Q: What surface of the target does the binder cover?

A: The target is a TonB C-terminal domain-containing protein from Christiangramia. The 68-residue minibinder covers an exposed strand edge, the adjoining sheet face and a neighboring helical stretch. Nothing here is measured: structures and binding outcomes alike are predictions.

Q: These are the starting sequences.

Target: MKKNILKNLALGWMLLFAASAFAQDEAVPFAVADKAPAYPGCENLSGEALQDCTSQKIINFVNSNFDTSLGKKLGIVGSTRIVVQFKIDADGNTIDVRSRSLDNDATVRERLQTEANRVVEKLPNMKPAEKEGKKVAILYSLPIQFEVPKTTEEKN

Binder: MSLFEEMKEKFAEMPEEEVVKEIKELFPDDLIEVLELLANNLGPAEDEDGNPVYIKTTMYRLREVEEQ

Backbone model:
């Protein structure tokens, strides 16, 4: 019957679509991990303690390495924010670092974004995140709020 | 209230929901969901002349979402 022949052609067509679906890969590159990455010094921890240890060490690294002299150099007074987005990949490397500054001045935005990227790119290699025993990438956002109080002379 | 106290107070008052909104708005081409606040720390620092500078770094876990 012609319908049976068309079914065979449709199956061939569906195989081509299935190949496209396989190219779409179900691996979730930013999957919700069930085990956080381990920053150096956190490797013997598990569960929430591991997540807290890694998160605090990343934050402390950024706070300690951000070049605060940029505030004076760029004429920043008051508060500014840079939002960094980055991944820790399945090898524990920091990748895909991107940042956006909220400053109104384009030159200041570029300088702040460059510095934020520099600092986050210097994160040490980590033990990667895991999901169901498999190493996975994990995506983070890291808002940096940077405040430069100007030394106040008395204002009359 | 001194300028430093005003800045420190303003720094402490920003609501988490505004920070989360900024994360999404600053990367608008990304389909992302903010899953959880992991940590933050407010630490004093100094500029090269020894004047105080405040830096608060916060960390969120994200997930990319698939199109519906």
């Amino acid at each position: 019957m012609k319908k049976n022949i068309l079914k065979n052609l449709a199956l061939g067509w569906m195989l081509l679509f299935a190949a496209s679906a396989f190219a779409q890969d179900e691996a979730v590159p930013f999957a919700v991990a069930d085990k956080a990455p381990a920053y150096p010094g956190c490797e013997n921890l598990s569960g929430e303690a591991l997540q807290d240890c890694t998160s605090q060490k990343i934050i402390n690294f950024v706070n300690s390495n951000f070049d605060t002299s940029l505030g004076k150099k760029l004429g920043i007074v008051g508060s500014t924010r840079i939002v960094v987005q980055f991944k820790i990949d399945a090898d524990g490397n920091t990748i895909d670092v991107r940042s956006r500054s909220l400053d109104n001045d384009a030159t200041v935005r570029e300088r702040l974004q460059t510095e934020a990227n520099r600092v986050v790119e210097k994160l040490p290699n980590m033990k990667p995140a895991e999901k169901e025993g498999k190493k996975v990438a994990i995506l983070y956002s890291l808002p940096i709020q940077f405040e430069v109080p100007k030394t106040t002379e008395e204002k009359n | 209230m001194s300028l430093f106290e005003e800045m420190k107070e303003k720094f402490a008052e920003m609501p988490e929901e505004e920070v989360v909104k900024e994360i999404k708005e600053l990367f608008p081409d990304d389909l992302i969901e903010v899953l959880e606040l992991l940590a933050n720390n407010l630490g004093p620092a100094e500029d090269e002349d020894g004047n105080p500078v405040y830096i608060k770094t916060t960390m969120y876990r994200l997930r990319e979402v698939e199109e519906q």

Each round makes substitutions in the binder and compares the result with the best design so far. The first is L26->W with N51->L. L26 rests against target V83, R100 and L102, while N51 has no steady partner. Should this variant bind worse?

A: Yes, far worse, by prediction, with no reliable placement on the target. Tryptophan may overfill the leucine's site, but the two substitutions cannot be separated.

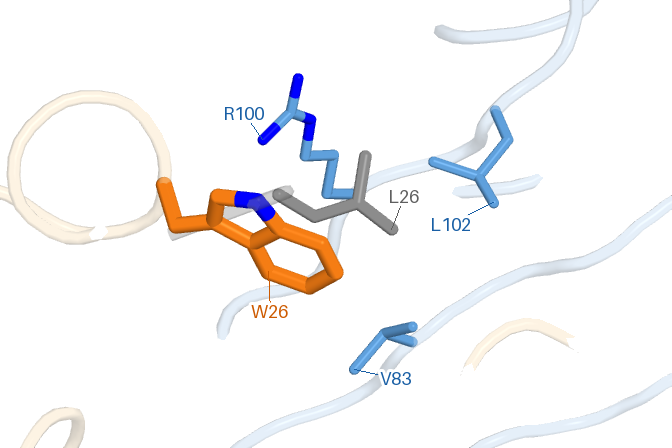
Binder L26->W near target V83, R100 and L102, with the old side chain gray, the new one orange and target residues blue. The close-ups each come from a single predicted structure, whose polar contacts are dashed; the discussion ignores those that don't recur across predictions.

Q: Next come M7->S and N41->F. M7 touches target E147, and N41 hydrogen-bonds to target N60 and N63. Which way does predicted binding move?

A: It stays about flat. S7 only grazes E147 and F41 finds no steady partner, so the old contacts seem dispensable, at least in this combination.

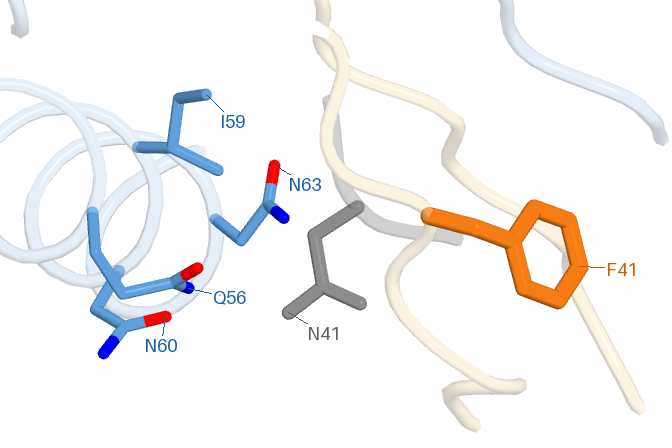
Binder N41->F near target Q56, I59, N60 and N63.

Q: What happens to modelled affinity when that same hydrogen-bonding asparagine changes alone, as N41->K?

A: It falls sharply, and the binding arrangement becomes uncertain. Since phenylalanine is tolerated, lost hydrogen bonds are an unlikely explanation. The positive charge may be the trouble.

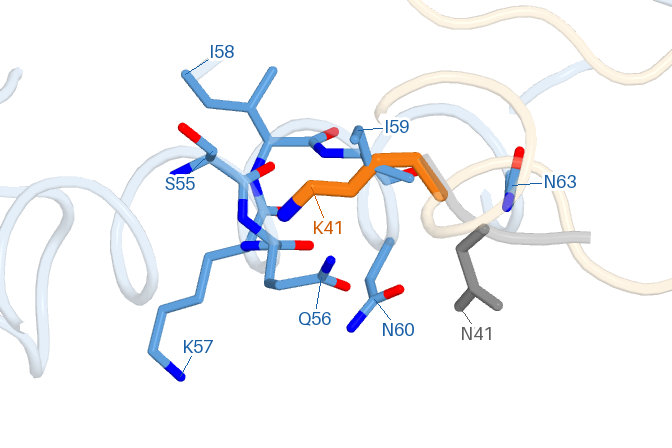
Binder N41->K, laid onto the earlier pose, near target Q56, K57, N60 and N63.

Q: In the binder's second strand, Y54 pairs its backbone with target E147 and leans on target P149. Should Y54->K bind worse?

A: No, the prediction is about the same. The P149 contact goes but the backbone bond stays, suggesting the ring adds little.

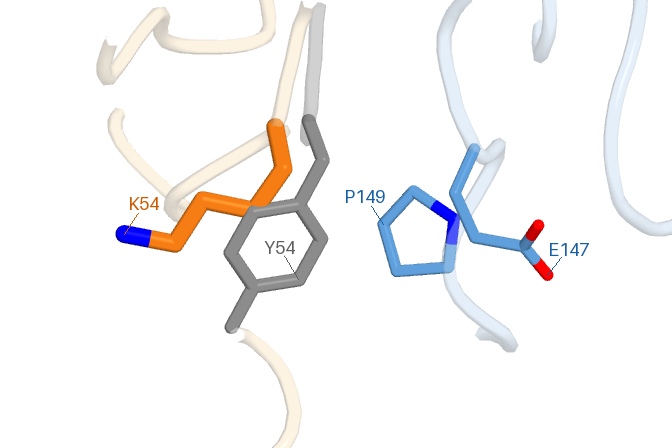
Binder Y54->K near target E147 and P149.

Q: Further along, M59 nestles among target S55, I58, I59 and Y140. Where does M59->N take predicted binding?

A: Steeply downward, with no dependable complex. A short, polar amide probably cannot fill this largely hydrophobic site.

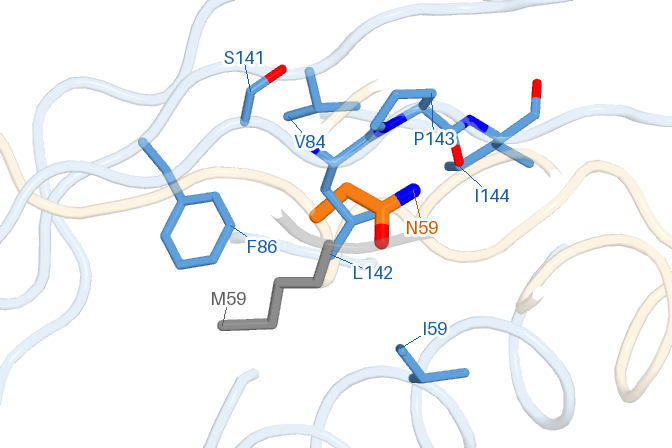
Binder M59->N, laid onto the earlier pose, near target I59, F86 and L142.

Q: L26 lies on target V83, R100 and L102, and V53 on target T68. What do L26->T and V53->K together do to computed affinity?

A: It drops heavily, and the model cannot place the binder reliably. Both variants that replace L26 fare badly, hinting that leucine's size and shape matter, but each carries another substitution.

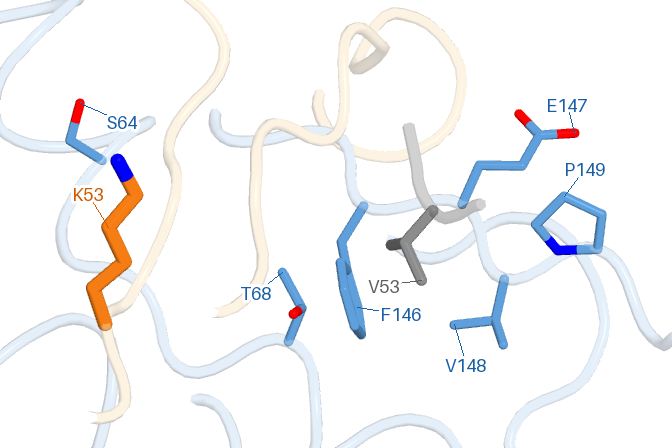
Binder V53->K, laid onto the earlier pose, near target T68 and F146.

Q: K56 pairs its backbone with target Q145. Is K56->Y expected to bind worse?

A: No, it should bind better, and it becomes the best design so far. The backbone bond persists, and binder L3 and D47 gain contacts with target P149 and T68, while I55 and T57 lose some of theirs. Tyrosine favors strands and may steady this one, though the contacts give no clear explanation.

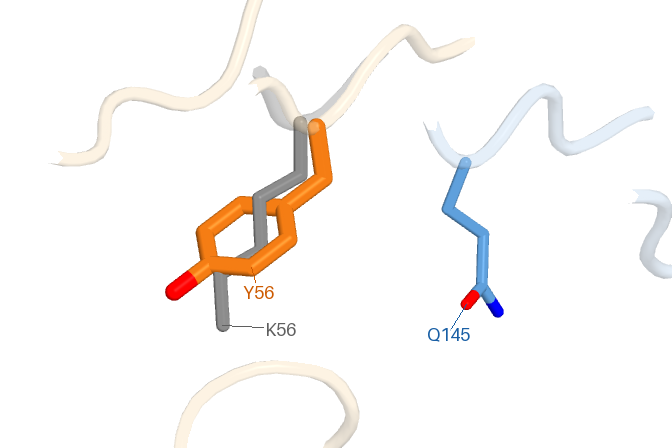
Binder K56->Y beside target Q145.

Q: With Y56 in place, take F27->L and L38->Y. F27 covers target Q85, R98 and S99, and L38 meets target Q51 and Y140. Which direction does predicted binding go?

A: Far downward, leaving no trustworthy pose. Leucine may cover too little of the sheet, or tyrosine may crowd its site.

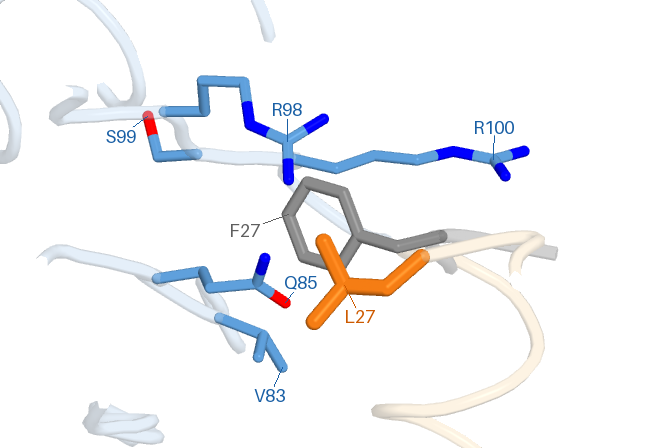
Binder F27->L, laid onto the earlier pose, near target Q85, R98 and S99.

Q: T58 sits against target P143 and shares a backbone hydrogen bond with it. What happens to predicted affinity with T58->D?

A: It falls a long way, and the binder has no clear placement. Aspartate is a poor strand former, and its charge would probably be costly to bury beside the proline.

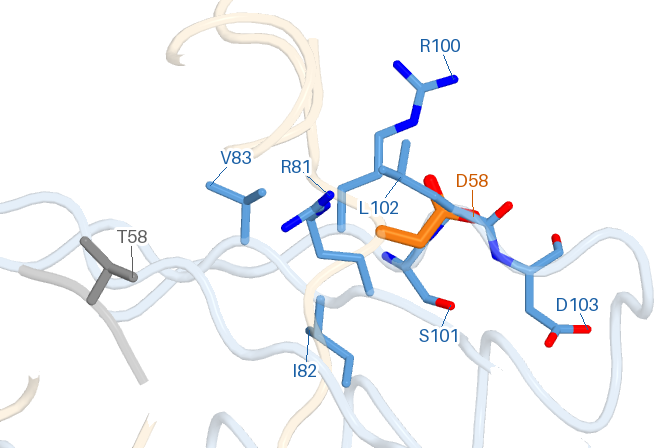
Binder T58->D, laid onto the earlier pose, near target R81, V83 and R100.

Q: In the first helix, F11 touches target Q145 and E147. Should F11->Y bind worse?

A: No, it is predicted to be about level, and is not kept. Y11 hydrogen-bonds to target S79, Q145 and E147, but binder K10 loses its salt bridge to E147, and two contacts elsewhere lapse. Gains and losses may cancel.

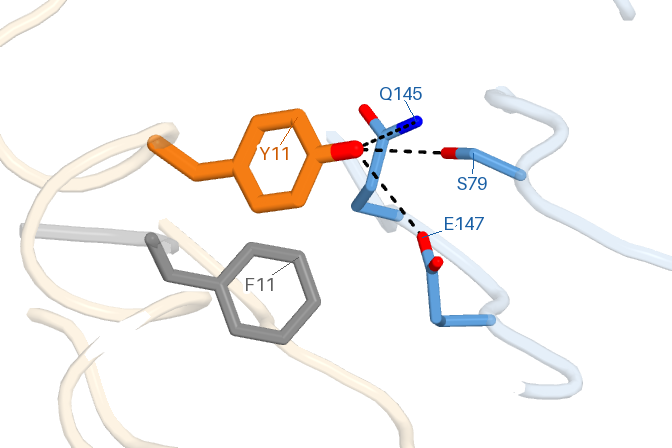
Binder F11->Y near target S79, Q145 and E147.

Q: Now consider Y54->L with T58->I. The old residues pair with the backbone of target E147 and P143, and touch P149 and P143, respectively. Where does computed binding head?

A: Sharply down, without a credible complex. Position 54 accepts lysine, so suspicion leans toward I58, perhaps too bulky here, although neither substitution is isolated.

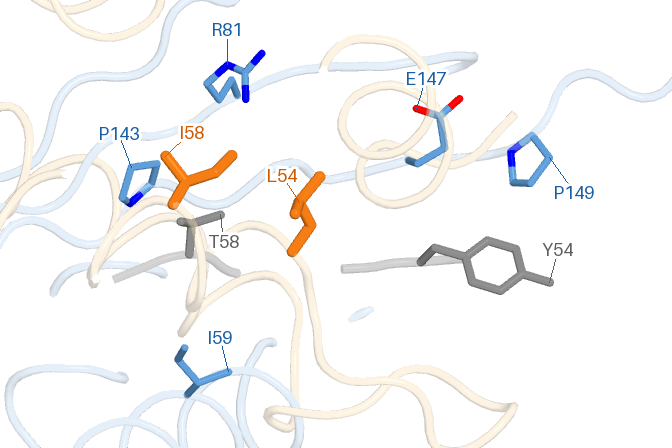
Binder Y54->L and T58->I, laid onto the earlier pose, near target P143, E147 and P149.

Q: N40 only brushes target Q56 and I59. What does N40->H do to expected affinity?

A: It holds about steady. Histidine brushes the same residues, so this position seems peripheral.

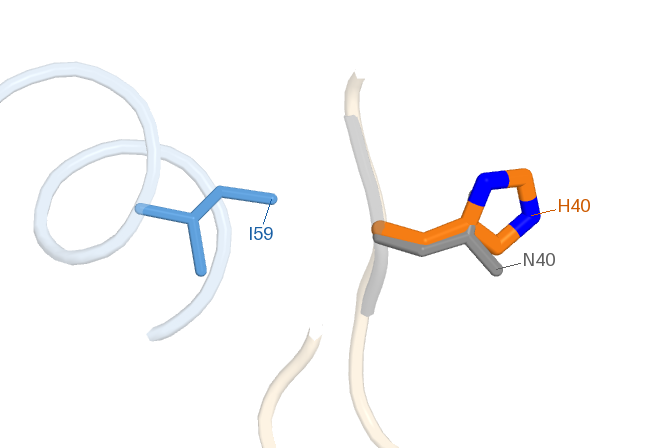
Binder N40->H near target I59.

Q: L3 touches target P149, while D30 hydrogen-bonds to target Q85 and forms a salt bridge with target R98. Should L3->F with D30->Y bind worse?

A: Yes, the prediction is worse. F3 has no steady partner, and binder K10 and F11 lose target E147. Y30 rests on Q85 and R98 without the polar bonds, though binder D29 takes over the salt bridge. Either substitution could be responsible.

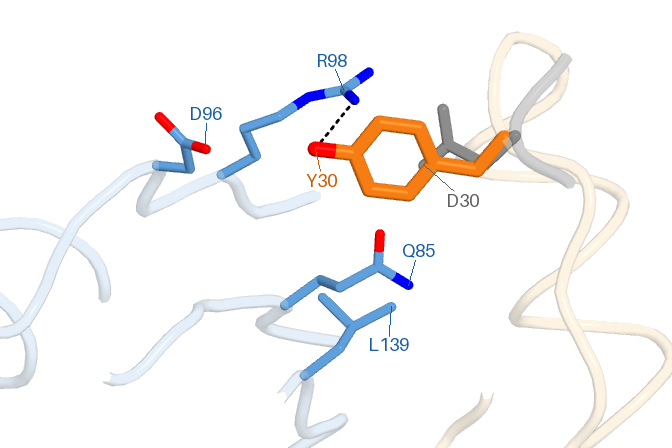
Binder D30->Y near target Q85 and R98.

Q: Y60 pairs with the backbone of target S141 and lies against target P143. Which way does Y60->W move predicted binding?

A: Upward, making it the best design so far. W60 keeps both interactions, and its broader ring may cover the proline better. Contacts also shift elsewhere, with binder E22 reaching target V83, so the gain may be partly indirect.

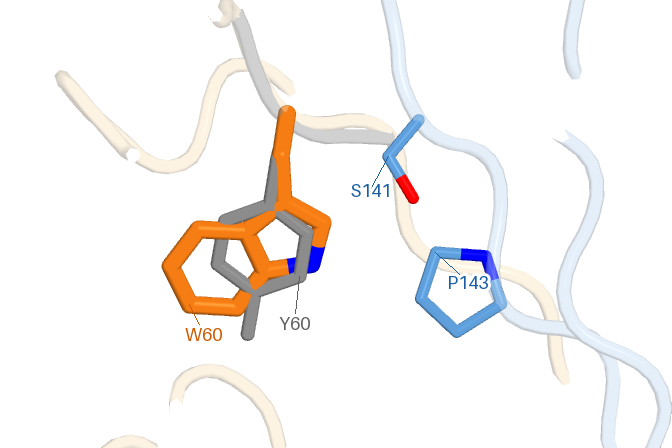
Binder Y60->W near target S141 and P143.

Q: On that design, F11 touches target Q145, and G43 scarcely reaches target N63. What happens to modelled affinity with F11->Y and G43->M?

A: It rises, and both are carried forward. Y11 hydrogen-bonds to target E147, while M43 lies across target N63 and S64, surface that glycine cannot cover. F11->Y alone is neutral on the earlier design, which points toward methionine, but the background differs and G43->M is never tried alone.

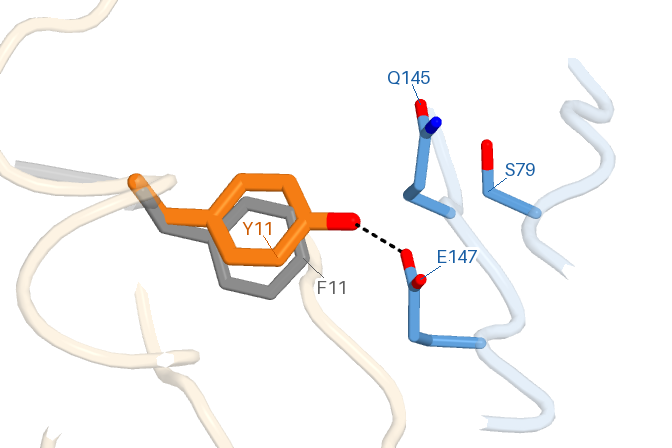
Binder F11->Y near target S79, Q145 and E147.

Q: T58 holds its backbone bond to target P143, and V65 has no steady partner. Should T58->E with V65->I bind worse?

A: Yes, far worse in the prediction, with no settled pose. V65->I is not ruled out, but every variant replacing T58 fares badly, suggesting a need for something small, uncharged and suited to a strand.

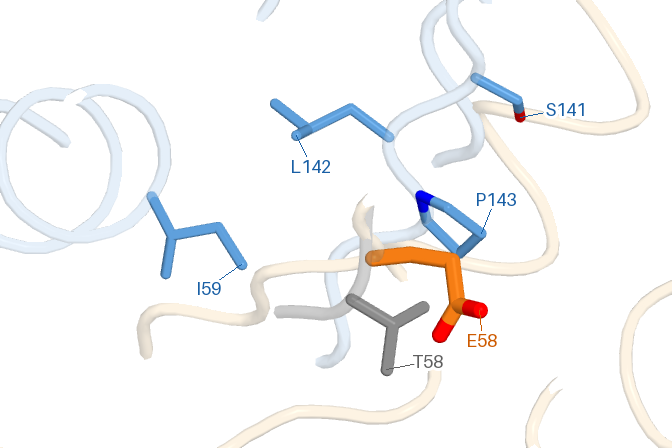
Binder T58->E, laid onto the earlier pose, near target S141, L142 and P143.

Q: L3 touches target P149, and I23, in the second helix, touches target S141 and P143. Where do L3->F and I23->L send predicted binding?

A: Downward. F3 keeps P149, but L23 loses P143, perhaps because it branches differently. L3->F appears in both this weaker variant and an earlier one, so it may contribute too.

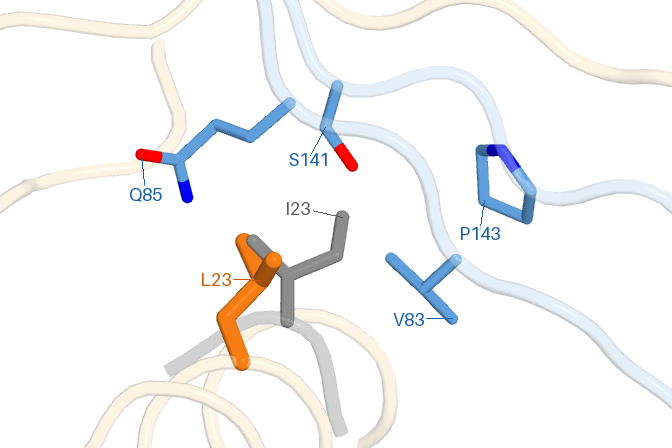
Binder I23->L near target S141 and P143.

Q: E46 makes a backbone hydrogen bond to target T68. What happens to computed affinity with E46->P?

A: It holds roughly steady, so the substitution is not kept. Proline barely reaches T68, but binder A45 picks up a backbone bond to it, possibly compensating.

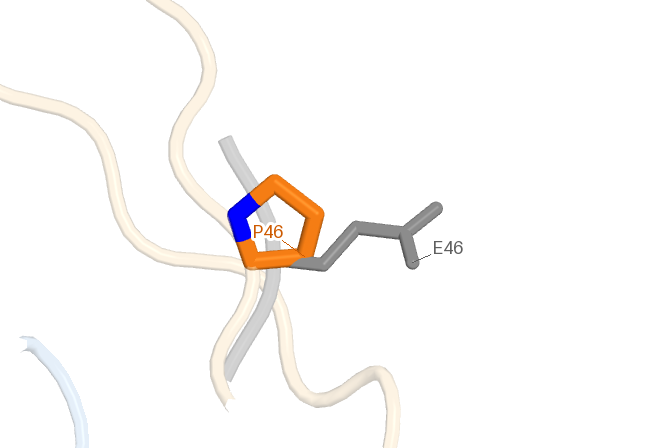
Binder E46->P, with no target residue close enough to be drawn.

Q: Which design is best overall?

A: The one carrying K56->Y, Y60->W, F11->Y and G43->M. It is predicted to bind far better than the start, with a confidently modelled interface.

Final binder: MSLFEEMKEKYAEMPEEEVVKEIKELFPDDLIEVLELLANNLMPAEDEDGNPVYIYTTMWRLREVEEQ

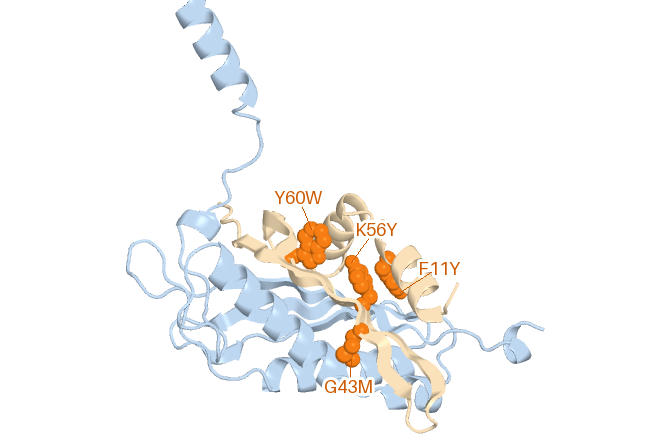
The final complex, with the target pale blue, the binder pale orange and changed side chains as orange spheres.

Q: What does this target want from a binder?

A: The predictions favor a strand, binder positions 54 to 62, paired with the target's edge from L139 to E147. Along it, they favor tyrosine at 56, small, uncharged threonine at 58, hydrophobic methionine at 59 and a broad aromatic at 60. Binder Y11 and M43 help as a pair. On the sheet face, binder I23, L26, F27 and D30 look worth keeping, although each is changed only alongside another position.

Binder positions 40, 46 and 54 tolerate histidine, proline and lysine, respectively. The predictions argue against acidic residues at 58, asparagine at 59 and lysine at 41, and against assuming that extra hydrogen bonds alone improve a design.